Biochemist: The target is a CapR homology domain-containing protein, with this sequence: MGRKKTHEEFIQEVESLVKDEYSILGNYQGTTTKIKMKHNVCSHEYIVMPSSFLQGNRCPKCSKKASQRIISNLFKK

The starting nanobody, numbered sequentially along its chain, is: EVQLVESGGGLVQPGGSLRLSCVGSGRASYNYRRGWYRQAPGQEPEFLARIYISGETEYADSVKGRFTISRDLAKSTVYLQMDYLKPEDTAVYYCNAWTLVYANSAWGQGTQVTVSS

A model of the two together, with the target as the first chain:
């Protein structure tokens, strides 16, 4: 019989994985109940299942494609 | 809301030691990373040490080997042991609590440390 992960345990796991790269904008209510996250360096807020975040699903705005596109635009000028 | 109170500052001779304490209200030890900063007159605040929720510690290069951060979870208290103090360590020392939840922080009012003959 599995014990339900607490809000505090989720916070600790997030800190261990990403330190202060992300903020949690809501209360943890289970691994499949979506929660708002903020990627602090780019300030993008998005909604994700905690299970997906813990497995590596991170900020969609800071994907390698988006970053490379911004750099390419600067150099084309 | 988290409230923090520092204590343990004072006057100490060069080469001496002090132990600062930071008592936090509520669940500050469980949901918050805790840290120590200092500010000398006319200068920007300087990071000194941090203890993450996991218990992992981090130190600024300027104090590594001389300062030690620790905590007592049951008392919601964080300590800064300062050894081999120098006049350059003279400052107001602040403790801090920070959480990933809404990126909230709290600061104490500070405690004065003066290192002088």
């Amino acid at each position: 019989m599995g014990r339900k992960k607490t809000h505090e345990e989720f916070i600790q796991e997030v800190e261990s994985l990403v330190k202060d790269e992300y903020s949690i904008l809501g209360n943890y209510q289970g691994t499949t109940t979506k929660i708002k996250m903020k990627h602090n360096v780019c300030s993008h807020e998005y909604i994700v299942m905690p299970s997906s975040f813990l497995q590596g699903n991170r900020c969609p705005k800071c994907s390698k494609k988006a970053s490379q596109r911004i750099i390419s635009n600067l150099f084309k000028k | 809301e988290v409230q923090l109170v520092e204590s343990g500052g004072g006057l100490v001779q060069p080469g001496g030691s002090l132990r600062l304490s930071c008592v936090g209200s509520g669940r500050a030890s469980y949901n918050y990373r805790r840290g120590w900063y200092r500010q000398a007159p006319g200068q920007e605040p300087e990071f000194l040490a941090r203890i993450y929720i996991s218990g992992e510690t981090e130190y600024a290069d300027s104090v590594k080997g001389r300062f030690t951060i620790s905590r007592d979870l049951a008392k919601s208290t964080v300590y800064l042991q300062m050894d081999y103090l120098k006049p350059e360590d003279t400052a107001v020392y602040y403790c801090n609590a920070w959480t990933l939840v809404y990126a909230n922080s709290a600061w104490g009012q500070g405690t004065q440390v003066t290192v002088s003959s």

Structural biologist: Every structure and binding outcome here is computed rather than measured.

Biochemist: Are the binder substitutions Y30F, Y52L and Y102F, one in each CDR, likely to hurt the interaction?

Structural biologist: The starting design has no reliable pose, so those tyrosines have no assignable contacts. Yes, predicted binding is worse. The mutant has no reliable pose either, leaving no structural explanation.

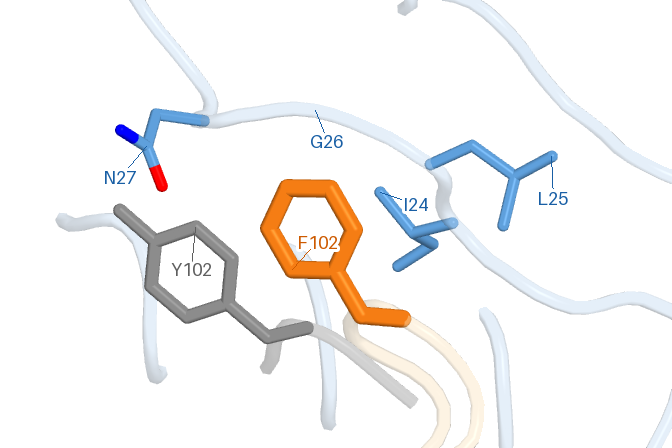
Y102F near target I24, L25 and G26, with the old side chain gray, the new one orange and target residues blue. In every panel, a dashed line is a polar contact in that particular model; only those that persist from model to model count as bonds in the text.

Biochemist: Is predicted binding enhanced by I53L in CDR2 with W98Y in CDR3?

Structural biologist: Neither old residue has contacts we can trust. Yes, it is greatly enhanced, and this becomes the incumbent. L53 lies against target helix residues I11, Q12 and E15, with a backbone hydrogen bond to E15, while Y98 grazes target D20. Leucine may fit that helix better, but the substitutions share the credit.

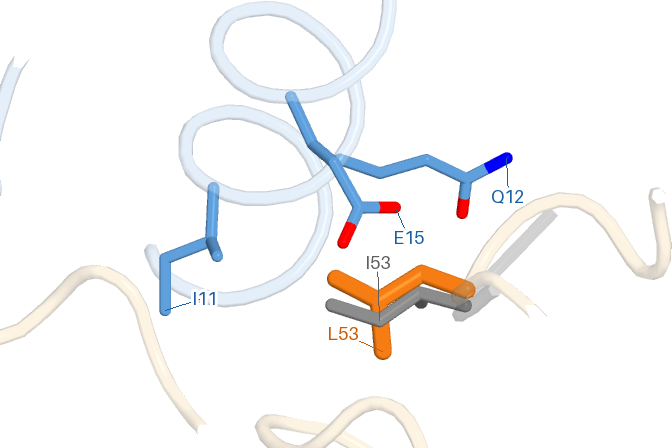
I53L with target I11, Q12 and E15.

Biochemist: Can L100P, in CDR3, out-bind the incumbent?

Structural biologist: L100 packs against target V14, E15 and I24, and pairs backbone to backbone with I24. No, the prediction falls far short, with no dependable pose. Proline lacks an amide hydrogen and constrains the chain, which probably disrupts both pairing and packing.

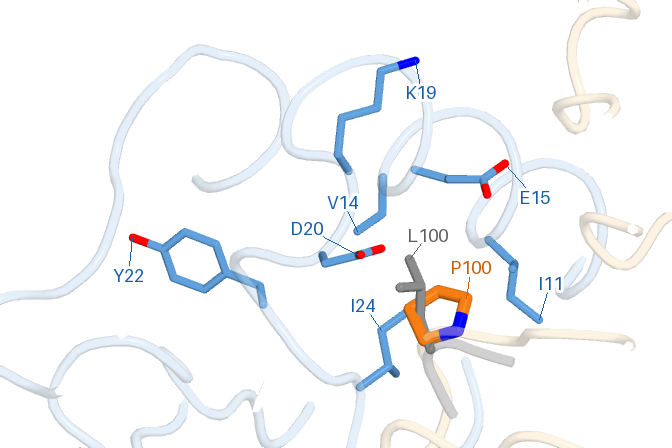
L100P with target V14, E15 and I24.

Biochemist: Does R27Y, in CDR1, undermine what the incumbent does well?

Structural biologist: R27 forms a salt bridge with target E8. No, the mutant keeps pace in the prediction, and the incumbent stays. Y27 makes no lasting contact, so the bridge seems dispensable, as exposed charge pairs often are.

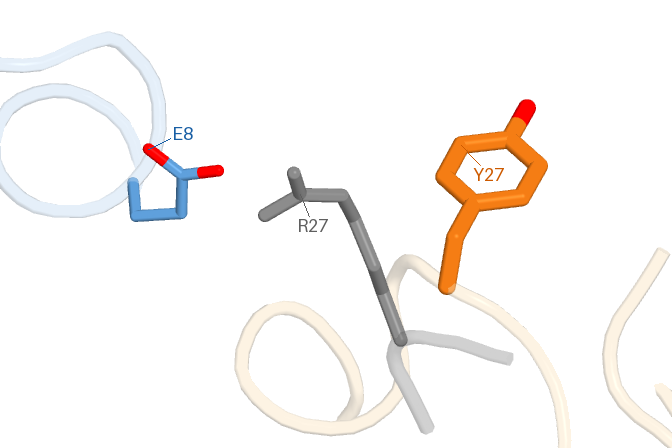
R27Y with target E8.

Biochemist: Is Y52S, in CDR2, likely to hurt the interaction?

Structural biologist: Y52 rests against target E15 and K19. Yes, it likely hurts badly, and the pose becomes uncertain. An aromatic ring can cover the hydrocarbon stems of those charged side chains, whereas serine is presumably too small.

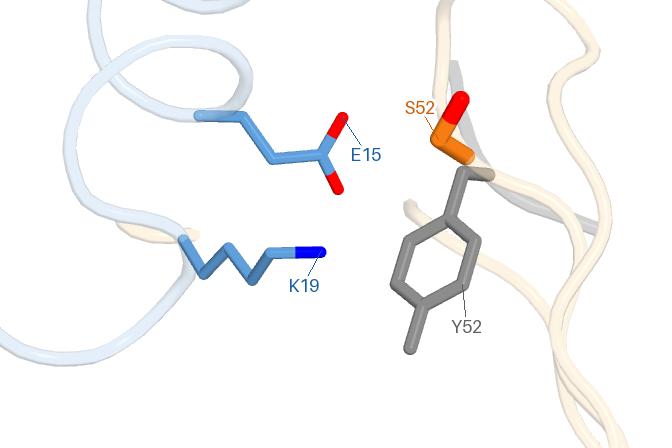
Y52S with target E15 and K19.

Biochemist: Is modelled binding enhanced by Y30H, S54N and N104E together?

Structural biologist: Y30 brushes target E8, S54 brushes target Q12 and E15, and N104 has no stable contact. Yes, it is enhanced, and all three are carried forward. H30 still only brushes E8 and E104 stays clear, but N54 now packs against Q12. Its longer reach may explain the gain, though no mutant isolates it.

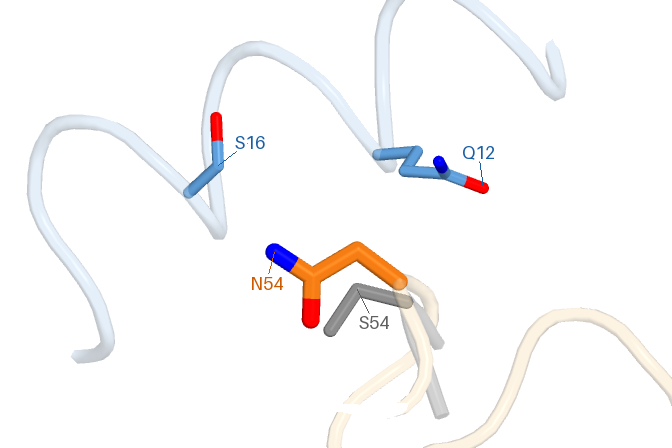
S54N with target Q12 and S16.

Biochemist: Can L100T out-bind the incumbent?

Structural biologist: This replaces the leucine lying against target V14, E15 and I24. No, it is predicted to fall far short. T100 keeps the backbone hydrogen bond to I24 but loses the packing, suggesting that this position also needs a sizeable hydrophobic side chain.

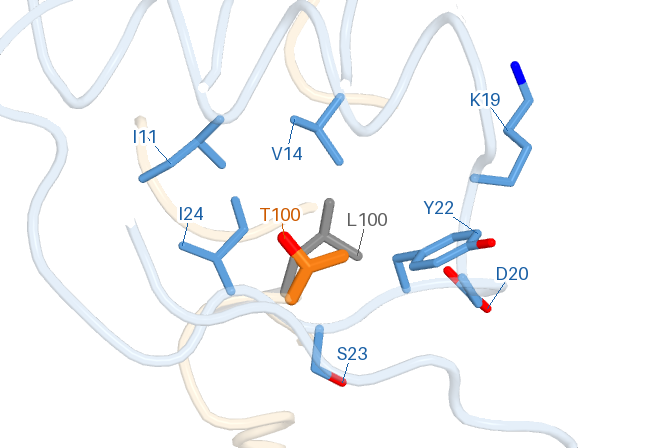
L100T with target I11, V14 and I24.

Biochemist: Do Y98F, L100Y, V101L and Y102W, all in CDR3, undermine the incumbent?

Structural biologist: On the target, Y98 skims D20 and S23, L100 sits among V14, E15 and I24, and V101 touches I11. Y102 packs against L25 and pairs with the I24 backbone. Yes, they severely undermine predicted binding, and no credible pose emerges. Enlarging three consecutive residues may crowd the target strand.

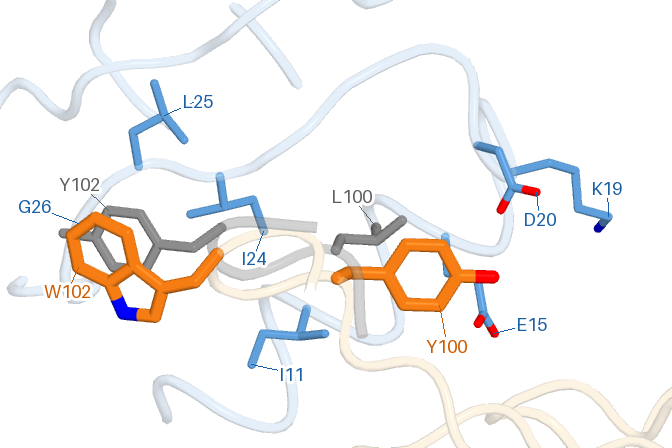
L100Y and Y102W with target I11, I24 and L25.

Biochemist: Is R33L, in CDR1, likely to hurt the interaction?

Structural biologist: R33 makes a salt bridge with target D20. Yes, it likely hurts a great deal, leaving no settled pose. Leucine offers neither charge nor side-chain hydrogen bonds, so it is probably a poor neighbour for the target's acidic E15 and D20.

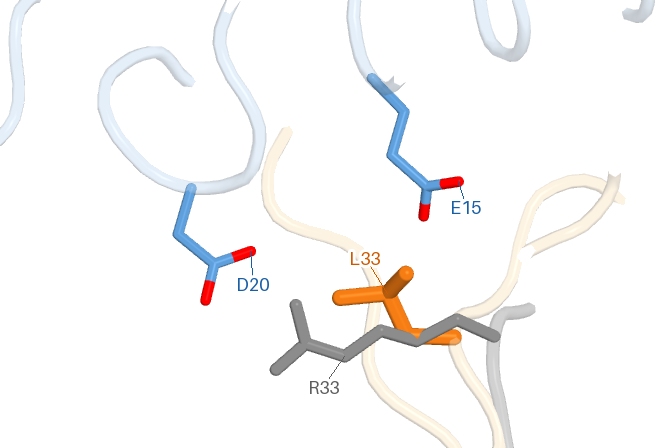
R33L with target E15 and D20.

Biochemist: Is predicted binding enhanced by Y52L, L53S, Y98Q and Y102F?

Structural biologist: Y52 and L53 together cover target I11, Q12, E15 and K19. Y98 skims target D20 and S23, and Y102 meets I24 and L25. No, it is sharply diminished, without a trustworthy pose. Shrinking both CDR2 residues plausibly costs packing, although the other substitutions may contribute.

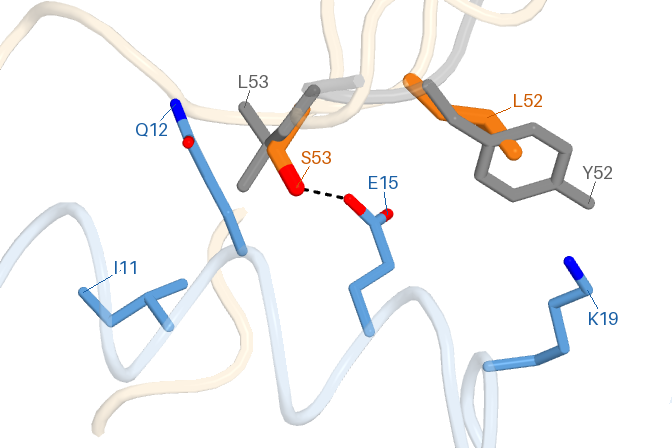
L53S and Y52L with target I11, Q12, E15 and K19.

Biochemist: Can Y98L with Y102W out-bind the incumbent?

Structural biologist: Y98 has only glancing contact with target D20 and S23, while Y102 lies along target I24 and L25. No, the prediction falls well short, and the pose is unresolved. Tryptophan may be too bulky there, or the ring at 98 may matter more than its contacts suggest.

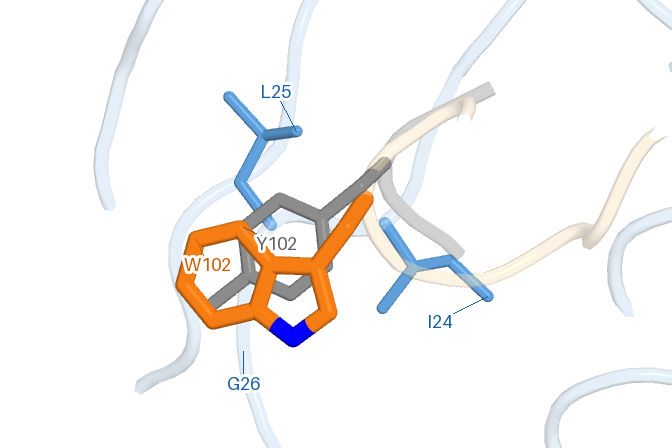
Y102W with target I24, L25 and G26.

Biochemist: Do N54R, Y98F and L100F undermine the incumbent?

Structural biologist: N54 touches target Q12, Y98 skims D20 and S23, and L100 nestles against V14, E15 and I24. Yes, computed binding is much worse, with no reliable pose. A rigid ring at 100 may not fit between the target's helix and strand, but it is not tested alone.

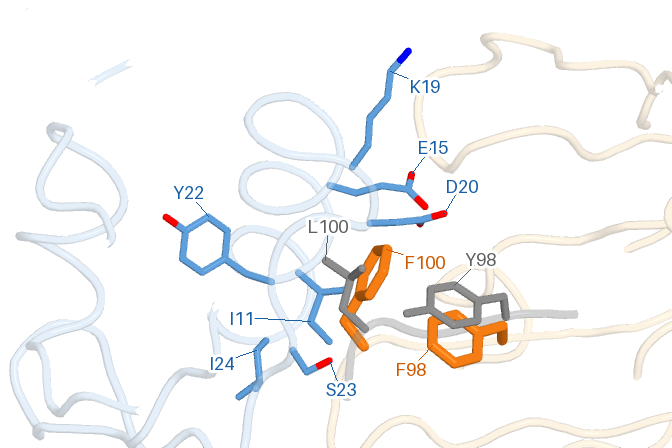
L100F and Y98F with target E15, D20, S23 and I24.

Biochemist: Are E56Y, Y98E and Y102F likely to hurt the interaction?

Structural biologist: E56, in CDR2, forms a salt bridge with target K19, and the tyrosines lie by target D20 and S23, and I24 and L25, respectively. Yes, they likely hurt severely, and the pose is uncertain. Removing that bridge while placing an acid near D20 could spoil the charge match.

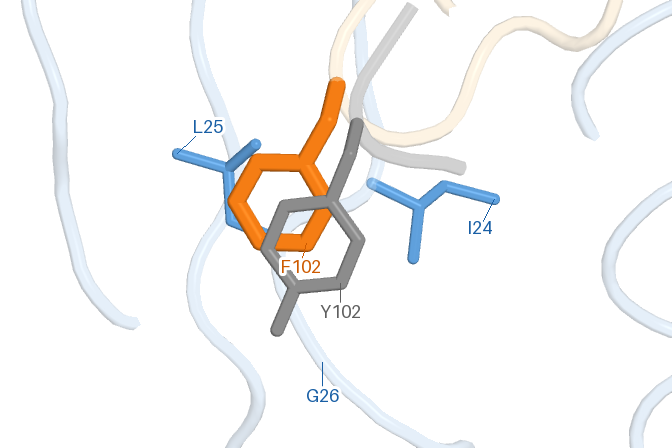
Y102F with target I24, L25 and G26.

Biochemist: Is modelled binding enhanced by Y52S, L53I, V101I and Y102K?

Structural biologist: Y52 and L53 cover the target from I11 to K19, V101 touches I11, and Y102 meets I24 and L25. No, it is greatly diminished, with no dependable pose. Y52S is damaging alone and could be enough to explain this.

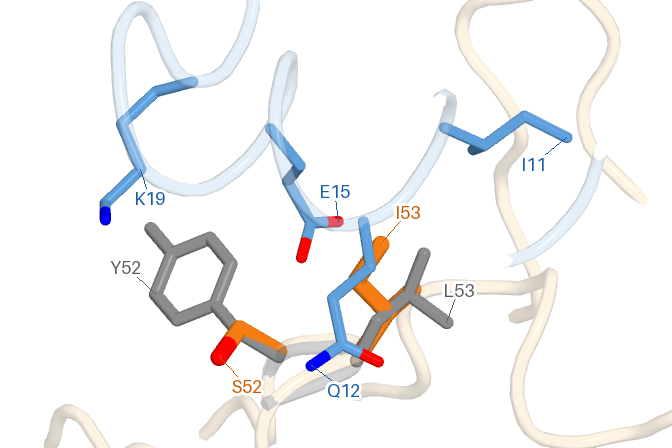
L53I and Y52S with target I11, Q12, E15 and K19.

Biochemist: Can L100I out-bind the incumbent?

Structural biologist: The leucine contacts target V14, E15 and I24. Yes, the mutant is predicted to bind better and becomes the incumbent. I100 keeps those contacts and the backbone hydrogen bond, and adds target I11 and D20. Isoleucine has the same volume but branches nearer the backbone, which apparently fits better. Threonine also branches there, so size and hydrophobicity probably matter too.

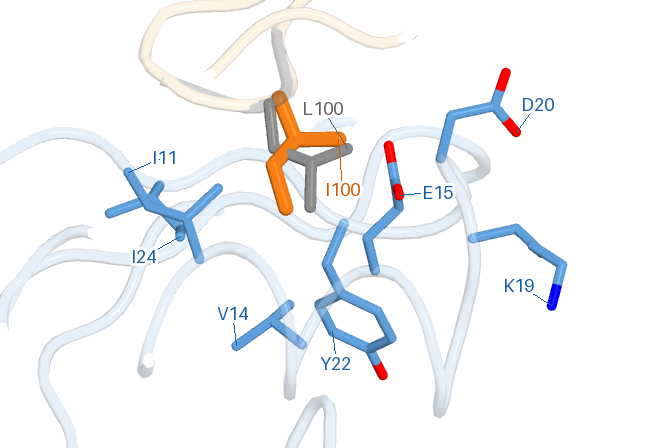
L100I with target I11, V14, E15, D20 and I24.

Biochemist: Do N31R, Y52W, L53A and I100V undermine the incumbent?

Structural biologist: N31, in CDR1, touches target I11, Y52 covers E15 and K19, L53 meets I11, Q12 and E15, and I100 bridges the target's helix and strand. Yes, predicted binding drops steeply, and no credible pose remains. Trimming both 53 and 100 may hollow out the interface, but individual effects cannot be separated.

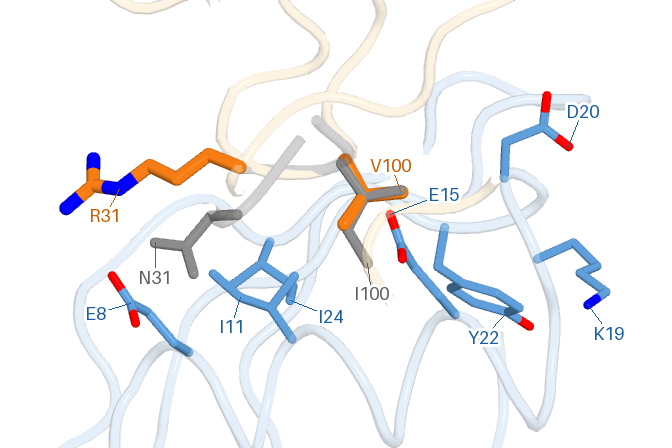
I100V and N31R with target E8, I11, E15 and I24.

Biochemist: Are H30N, L53N and Y98K likely to hurt the interaction?

Structural biologist: H30 by now packs against target E8, L53 against I11, Q12 and E15, and Y98 skims D20 and S23. Yes, they likely hurt greatly. N53 keeps Q12 and the hydrogen bond to E15 but loses the other packing. N30 only grazes Q12, K98 makes no lasting contact, and binder I100 loses D20. Reduced nonpolar contact is a plausible cause.

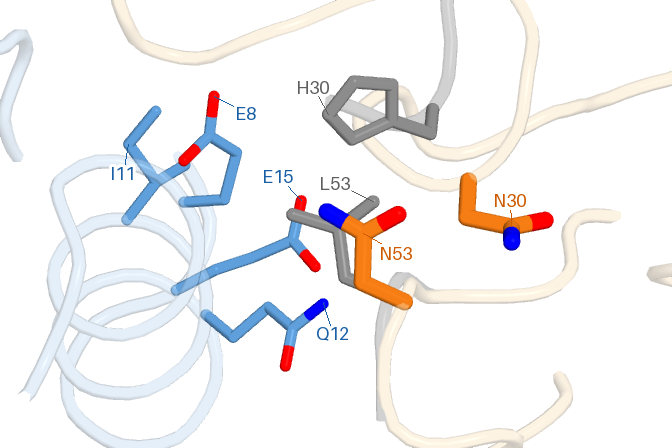
L53N and H30N with target E8, I11, Q12 and E15.

Biochemist: Is predicted binding enhanced by A28N, R33N, Y52W and A103G?

Structural biologist: A28 has no stable contact, R33 bridges to target D20, Y52 covers E15 and K19, and A103 brushes S23. Yes, it is enhanced, and all four enter the incumbent. N33 packs against and hydrogen-bonds to E15, while W52 covers E15, K19, D20 and I71. N28 stays clear and G103 still brushes S23.

Binder framework residue Y37 gains a hydrogen bond to the target's I71 backbone and packs against L74 and F75, although L53 loses target I11 and I100 loses D20. The broader ring may help recruit the target's C-terminal segment, but Y52W also appears in a much poorer mutant and cannot take sole credit. Position 33 seems able to trade its salt bridge for another polar contact.

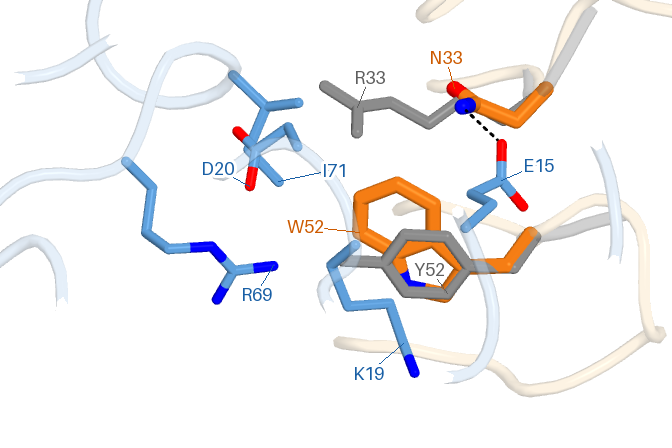
Y52W and R33N with target E15, K19, D20 and I71.

Biochemist: Can L53A out-bind the incumbent?

Structural biologist: L53 packs against target Q12 and E15, with a backbone hydrogen bond to E15. No, the prediction falls far short. A53 scarcely reaches either residue. Binder N31 also loses target I11, F47 loses I71, and Y37 loses its hydrogen bond to I71, suggesting that the leucine steadies the whole arrangement.

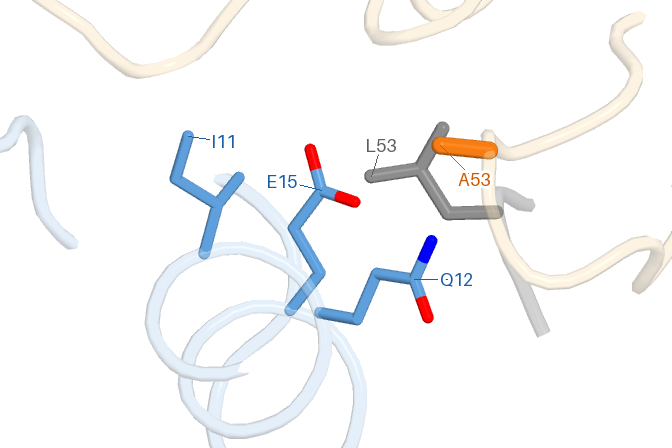
L53A with target I11, Q12 and E15.

Biochemist: Which design is best overall?

Structural biologist: The incumbent, carrying A28N, Y30H, R33N, Y52W, I53L, S54N, W98Y, L100I, A103G and N104E. It has a confident modelled interface and far better predicted binding than the start. Its sequence is: EVQLVESGGGLVQPGGSLRLSCVGSGRNSHNYNRGWYRQAPGQEPEFLARIWLNGETEYADSVKGRFTISRDLAKSTVYLQMDYLKPEDTAVYYCNAYTIVYGESAWGQGTQVTVSS

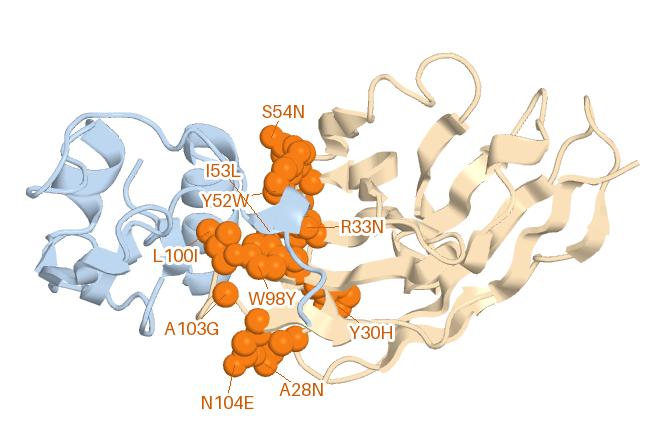
The final complex, with the target pale blue, the binder pale orange and side chains that differ from the start as orange spheres.

Biochemist: What does this target want from a binder?

Structural biologist: The predictions favor a medium-sized hydrophobic residue at binder position 100, preferably isoleucine, against target I11, V14, E15 and I24. The backbones of binder I100 and Y102 pair with I24, while V101 covers target I11 and Y102 covers L25. In CDR2 they favor a large aromatic at 52 over target E15 and K19, and leucine at 53 against Q12 and E15.

Polar residues complete the site. Binder N33 hydrogen-bonds to target E15, and binder E56 and E58 form salt bridges with target K19 and R69. The target's hydrophobic I70, I71, L74 and F75 meet binder Y98 and framework residues including Y37, F47 and W107, though the framework contacts are untested by substitution.

The predictions argue against proline or threonine at 100, serine at 52, alanine at 53 and leucine at 33. Aromatics at 100 and replacements for Y98 or Y102 also fare poorly, but only in combinations, so those warnings are less certain.